Designing a nanobody against an ArsR regulatory protein

The target was an ArsR-family regulatory protein, or possibly one domain of it, from bacteria of the candidate phyla. Its binding site was mostly helical, with neighbouring loops, and mixed hydrophobic side chains with glutamates, lysines and exposed backbone.

Target sequence: MKKDYELLNKLKALSDGTRLEIVALLIEKKMCVCELSKILNMSQPRVSRHLKILTDSGILDYEKTAQKVFYSVKRKDPLNEKFFKIIKGERREKRKNKNSICLC

Starting nanobody (VHH, 114 residues): QVQLVESGGGLVQAEGSLRLSCLVSGDISSIYILGWYRQAPGKQREFVARILGDWILNYADSVRGRFTISKDNSKKTLYLQMGSLQPEDTAVYYCRLAYRGVYWGQGTQVTVSS

Here is the predicted structure of the unmutated complex.
Amino acid sequence: MKKDYELLNKLKALSDGTRLEIVALLIEKKMCVCELSKILNMSQPRVSRHLKILTDSGILDYEKTAQKVFYSVKRKDPLNEKFFKIIKGERREKRKNKNSICLC
Amino acid sequence: QVQLVESGGGLVQAEGSLRLSCLVSGDISSIYILGWYRQAPGKQREFVARILGDWILNYADSVRGRFTISKDNSKKTLYLQMGSLQPEDTAVYYCRLAYRGVYWGQGTQVTVSS
Repeated sequence: MKKDYELLNKLKALSDGTRLEIVALLIEKKMCVCELSKILNMSQPRVSRHLKILTDSGILDYEKTAQKVFYSVKRKDPLNEKFFKIIKGERREKRKNKNSICLC
Repeated sequence: QVQLVESGGGLVQAEGSLRLSCLVSGDISSIYILGWYRQAPGKQREFVARILGDWILNYADSVRGRFTISKDNSKKTLYLQMGSLQPEDTAVYYCRLAYRGVYWGQGTQVTVSS
């Protein structure tokens, strides 16, 4: 039953305060490691380790654009969408950031 | 653009309580992280507590259960309720906001006497 282990793996990935913050930020717009590092006041290696855990669990995706890697939440996954609603909370409507430029 | 002003520091006896405030002024239009950091003499600045949005809270292990971060959106004020204070909590406490940039307050001194 692959779905039973999928839920557990995602719950394990989300059982960390920093990883919840990362997901909440990436719900709003995609970001690179250095942008997350500045926002969280955390070294890039520490941020990258969290991003790997979240990516391996299927909560995040990434895309390589030129010289940069941008992370985003993985949409069109019913389980993820339930987690994103919980993590987003009762926030009011947000406009997507139209720029995906790393601000380092 | 964005300014942070801390208040509420002072001298308190061990096991006492204090509430720090941080007034946020300026234009904030998207998701942001507000938090508290502290720096004791001769030590590096360290994380105390953070709040993202209204409900994602994160605490350093050393303060979990004793400190509570909260905010009042109508007053644009971040709070740190500090209970069961010990001499090792003595530090300058800084408010930090991460939005489209990073902003720090000037700090407020907390001194816990035995």

Structures and outcomes were all computed, so every statement about binding is a prediction from a modelled interface. Numbering runs sequentially along each chain and follows no antibody scheme. Each design was made from, and compared with, the best one so far, called the baseline.

The first design combined I31P in CDR1 with R96T in CDR3, and its predicted binding was far weaker than that of the starting baseline. Binder Ile31 had rested against target Glu28, while binder Arg96 had hydrogen-bonded to the backbone of target Lys38 and Ile39 and touched Asn41. The variant could not be placed reliably. Proline may have distorted the loop, and threonine was probably too short for those bonds, but the two effects could not be separated.

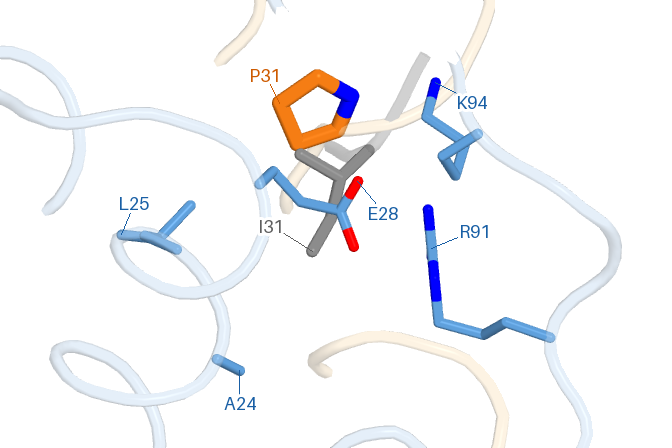
I31P laid onto the earlier pose, with the old side chain gray, the new one orange and target residues, including Leu25 and Glu28, blue. In every panel, a dashed line is a polar contact in that particular model; some don't hold up in repeat predictions, and the text doesn't count them.

The R50I variant, edited in CDR2, was expected to bind far less tightly than the baseline. Binder Arg50 had formed a salt bridge with target Glu21, and with isoleucine no trustworthy pose emerged. A branched hydrocarbon offers a carboxylate neither charge nor a hydrogen bond, which plausibly explained the loss.

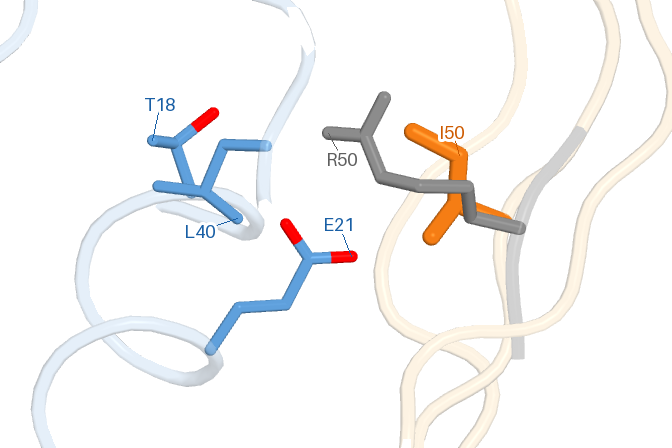
R50I laid onto the earlier pose, beside target Thr18, Glu21 and Leu40.

G53R, also in CDR2, was predicted to enhance affinity. Glycine had made no lasting contact, whereas the arginine formed a salt bridge with target Glu28 and lay against Lys88. Elsewhere, binder Arg50 gained a hydrogen bond to the backbone of target Leu40, and binder Asn58 met target Glu21. These gains apparently outweighed any repulsion from nearby target Arg91, and the design became the baseline.

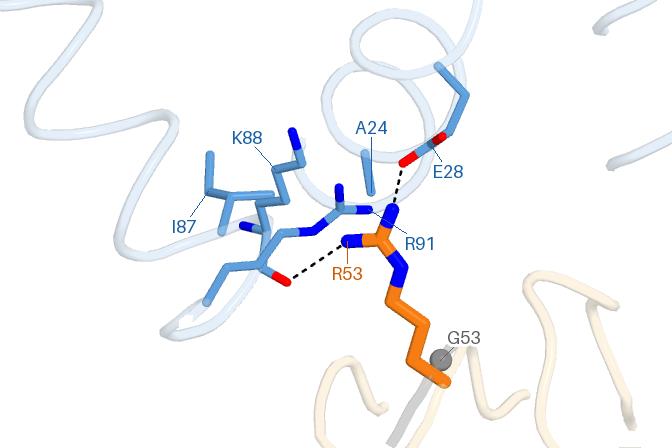
G53R with target Glu28, Lys88 and Arg91.

Next came V102P in CDR3, whose modelled binding was far weaker than the baseline's. Binder Val102 had only grazed target Lys38, and proline made no steady contact. So small a loss did not explain the result. Proline restricts the backbone and removes an amide hydrogen, so it may have disturbed the base of the loop.

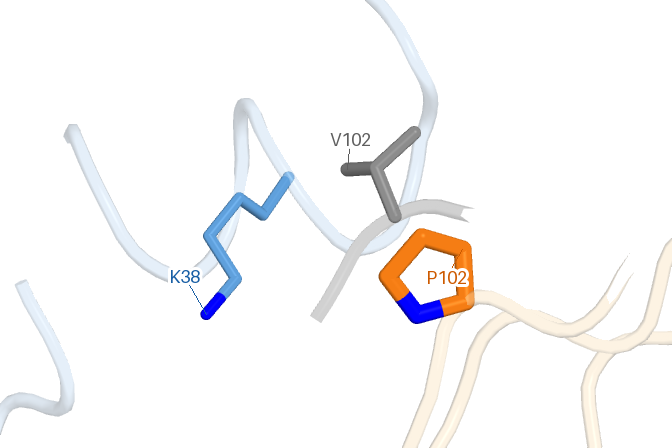
V102P with target Lys38.

With R50Y, the nanobody was expected to hold the target much less tightly. Binder Arg50 had been engaging both the side chain of target Glu21 and the backbone of target Leu40, and the tyrosine variant had no dependable placement. Tyrosine can donate a hydrogen bond, but its rigid ring may not have fitted in a way that delivered the hydroxyl to Glu21.

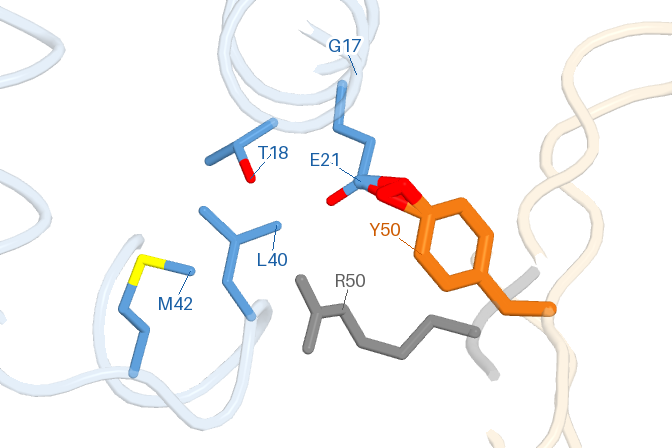
R50Y with target Glu21, Leu40 and Met42.

R50S together with Y99W in CDR3 was predicted to improve affinity. Binder Ser50 gave up the salt bridge and the backbone bond but hydrogen-bonded to target Glu21. Binder Tyr99 had made no stable contact, whereas tryptophan spread across target Leu25, Glu28, Lys29 and Met31. Binder Asn58 also gained a bond to the backbone of target Gly17, while losing its bond to Thr18 and its packing against Glu21.

A broad indole ring suits leucine, methionine and the aliphatic stems of charged residues, and serine may have been tolerated because it was small and still gave Glu21 a polar partner. Neither edit was tried alone here, so the gain belonged to the pair, and both were carried forward.

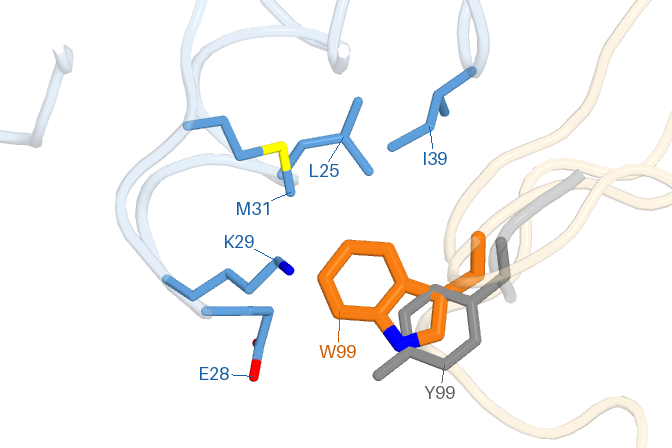
Y99W with target Leu25, Glu28, Lys29 and Met31.

For R100E in CDR3, computed binding was stronger than the baseline's. Binder Arg100 had no persistent partner, and the glutamate only brushed target Lys29. Charges act without close packing, so replacing a positive charge with a negative one near that lysine was a likely source of the benefit. The edit joined the baseline.

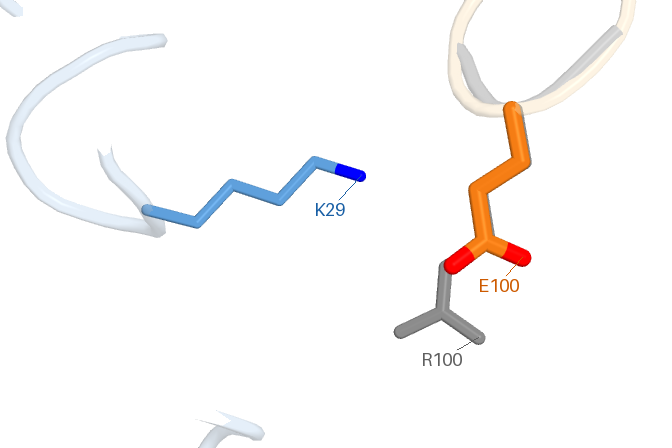
R100E near target Lys29, with the old binder laid onto the new pose.

The L57I variant was expected to bind about as well as the baseline. Neither side chain at this CDR2 position engaged the target consistently, so exchanging similar hydrophobic residues presumably changed little. Leucine stayed.

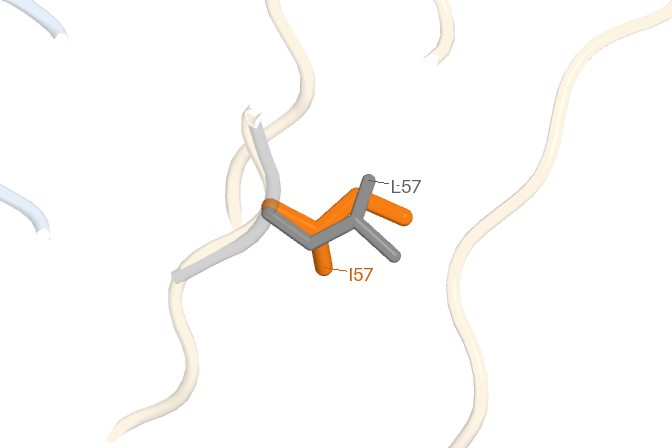
L57I, with no target residue close enough to be drawn.

A98Y with W99M, both in CDR3, was predicted to reduce affinity sharply. Binder Tyr98 kept alanine's contact with target Ile39 and added Lys38, but binder Met99 held none of the patch that tryptophan had covered. Binder Arg53 also left target Lys88, and binder Asn58 traded its bond with target Gly17 for contacts with Thr18 and Glu21. Losing the indole was a plausible cause, though the added bulk at position 98 could also have contributed.

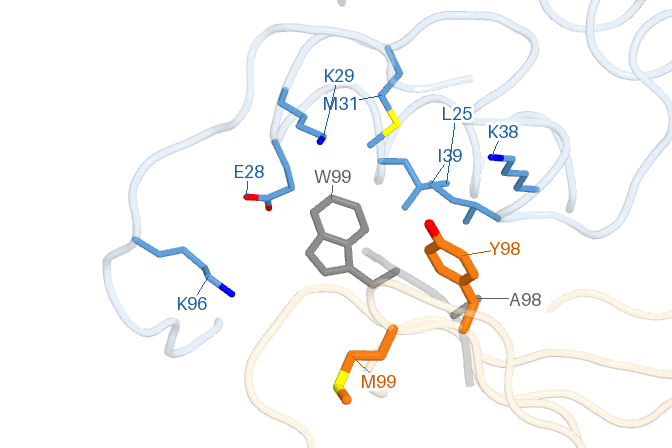
A98Y and W99M with target Leu25, Met31, Lys38 and Ile39.

In the N58R design, predicted binding was on par with the baseline's. Binder Asn58, in CDR2, had hydrogen-bonded to target Glu21 and the backbone of Gly17. Arginine instead lay along target Gly17, Thr18 and Glu21 and formed a salt bridge with the last. This looked like an even trade of polar interactions, and asparagine was retained.

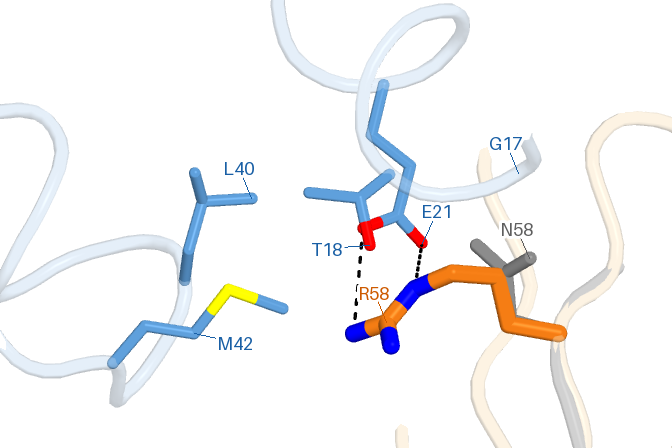
N58R with target Gly17, Thr18 and Glu21.

The E100F variant was expected to bind far less tightly. Phenylalanine pressed against target Lys29, which the glutamate had only skimmed. Meanwhile, binder Trp55 exchanged its contact with target Lys88 for Ile86, and binder Ile56 lost target Glu21. Since glutamate had also outdone arginine, negative charge seemed to matter more than contact area at this position.

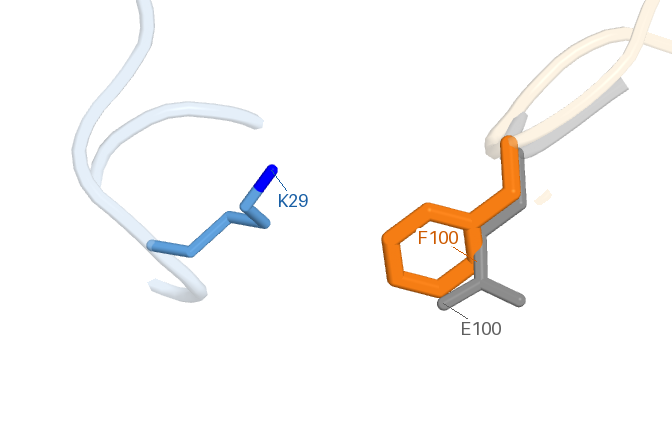
E100F with target Lys29.

A98K was predicted to lower affinity greatly. The methyl group of binder Ala98 had sat against target Ile39, and the lysine variant yielded no reliable pose. A long, charged side chain was probably hard to accommodate against that hydrophobic residue.

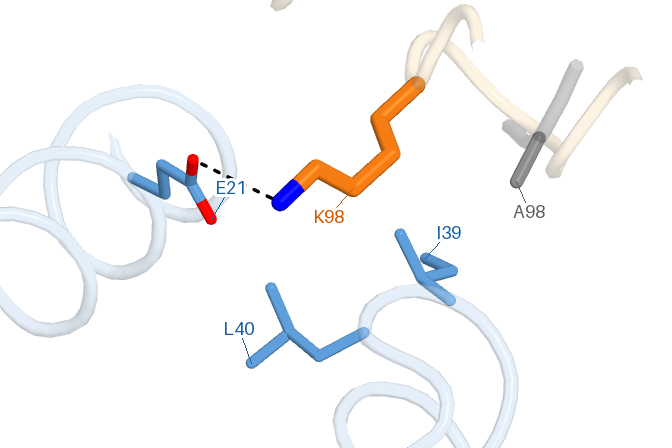
A98K with target Glu21, Ile39 and Leu40.

For I31V, modelled binding was level with the baseline's. Valine preserved this CDR1 position's contact with target Glu28, and binder Leu52 picked up target Leu25. Isoleucine's extra carbon appeared dispensable, but the edit was not carried forward.

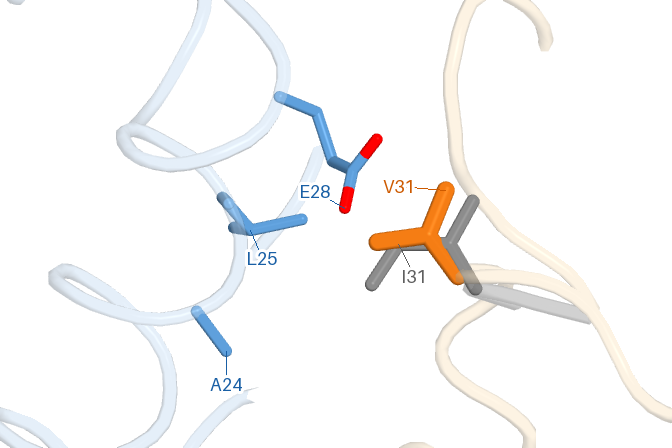
I31V with target Ala24, Leu25 and Glu28.

The I56N design, edited in CDR2, was expected to bind much more weakly. Binder Ile56 had leaned on target Leu20 and Glu21, while asparagine reached only Leu20. Putting an amide against leucine likely sacrificed hydrophobic packing and left a polar group poorly satisfied.

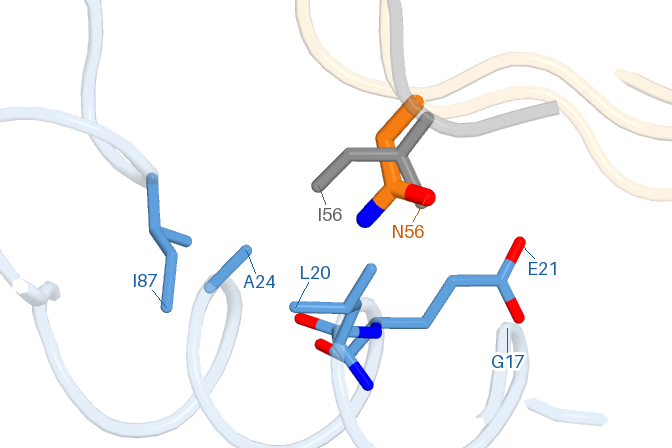
I56N with target Leu20, Glu21 and Ala24.

W55Y with N58R, both in CDR2, was predicted to preserve affinity. Binder Trp55 had covered target Ile87, Lys88 and Gly89, with a hydrogen bond to the Ile87 backbone. Tyrosine bonded to the backbone along that whole stretch but no longer packed against Lys88. Binder Arg58 again paired with target Glu21, this time close to the like charge of target Arg46. Because N58R alone had been neutral, tyrosine seemed a fair substitute for tryptophan. Neither edit was kept.

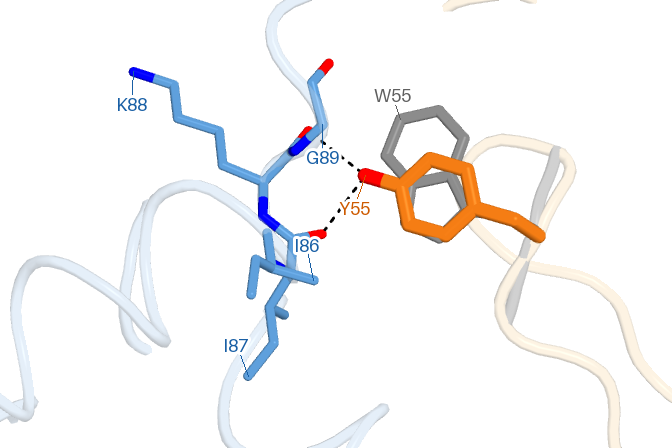
W55Y with target Ile86, Ile87, Lys88 and Gly89.

When W99R was combined with E100R, computed binding was far weaker than the baseline's. Binder Arg99 lost tryptophan's contacts with target Leu25, Glu28, Lys29 and Met31 and merely grazed Ile39, while binder Arg100 lost the light touch on target Lys29. The pair removed an aromatic surface and added positive charge near a lysine, and either could have hurt.

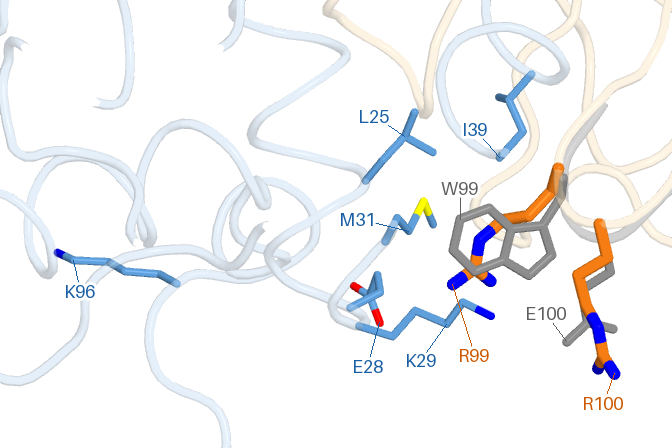
W99R and E100R with target Leu25, Lys29, Met31 and Ile39.

W99R alone was expected to bind less tightly than the baseline. Arginine again abandoned tryptophan's patch for a faint contact with target Ile39, and binder Trp55 lost its bond to the backbone of target Ile87. This isolated a cost of replacing the tryptophan. The drop was milder than with E100R added, which supported a separate contribution from binder Glu100.

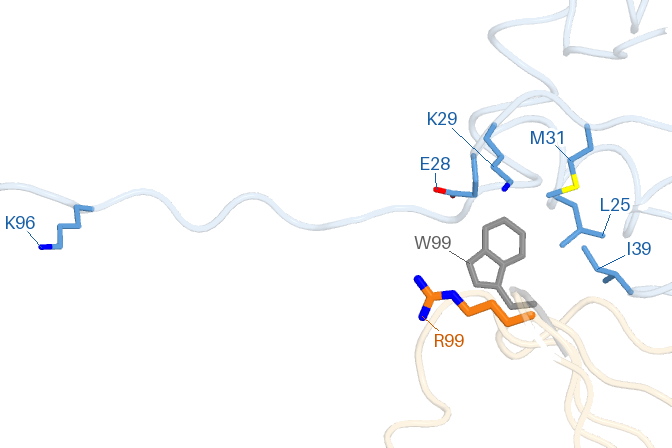
W99R with target Leu25, Glu28, Met31 and Ile39.

The best design overall carried R50S, G53R, Y99W and R100E. It was predicted to bind far better than the starting nanobody, and its interface was modelled with confidence.

Final sequence: QVQLVESGGGLVQAEGSLRLSCLVSGDISSIYILGWYRQAPGKQREFVASILRDWILNYADSVRGRFTISKDNSKKTLYLQMGSLQPEDTAVYYCRLAWEGVYWGQGTQVTVSS

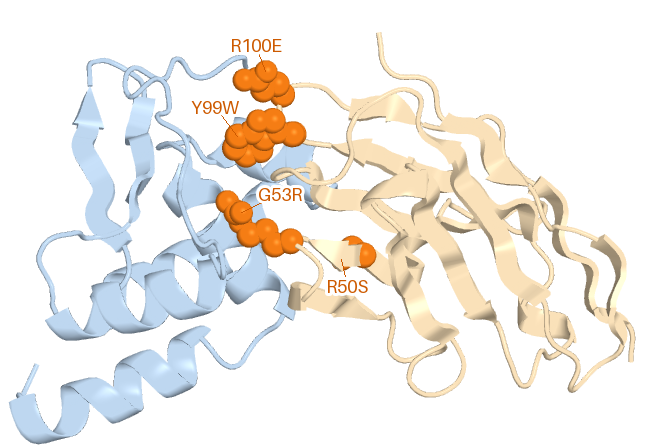
The whole final complex, with the target pale blue, the binder pale orange and side chains that differ from the start as orange spheres.

In the binder's CDR2, the predictions favored arginine at 53 to pair with target Glu28, a hydrophobic residue at 56 against target Leu20, and a hydrogen-bonding aromatic, tryptophan or tyrosine, at 55 beside target Ile87 to Gly89. Target Glu21 was best served by polar partners at binder positions 50 (arginine, or serine alongside Trp99) and 58 (asparagine or arginine). In CDR3, they favored a small residue at 98 against target Ile39, tryptophan at 99 over target Leu25 and Met31, and glutamate at 100 near target Lys29. Binder Ile31, Ile33, Tyr37, Leu52 and Arg96 completed the interface, with valine an equal option at 31.

The predictions disfavored isoleucine or tyrosine at binder position 50, asparagine at 56, lysine at 98, arginine at 99, arginine or phenylalanine at 100, and proline at 102. They also argued against I31P with R96T and A98Y with W99M, which were assessed only as pairs.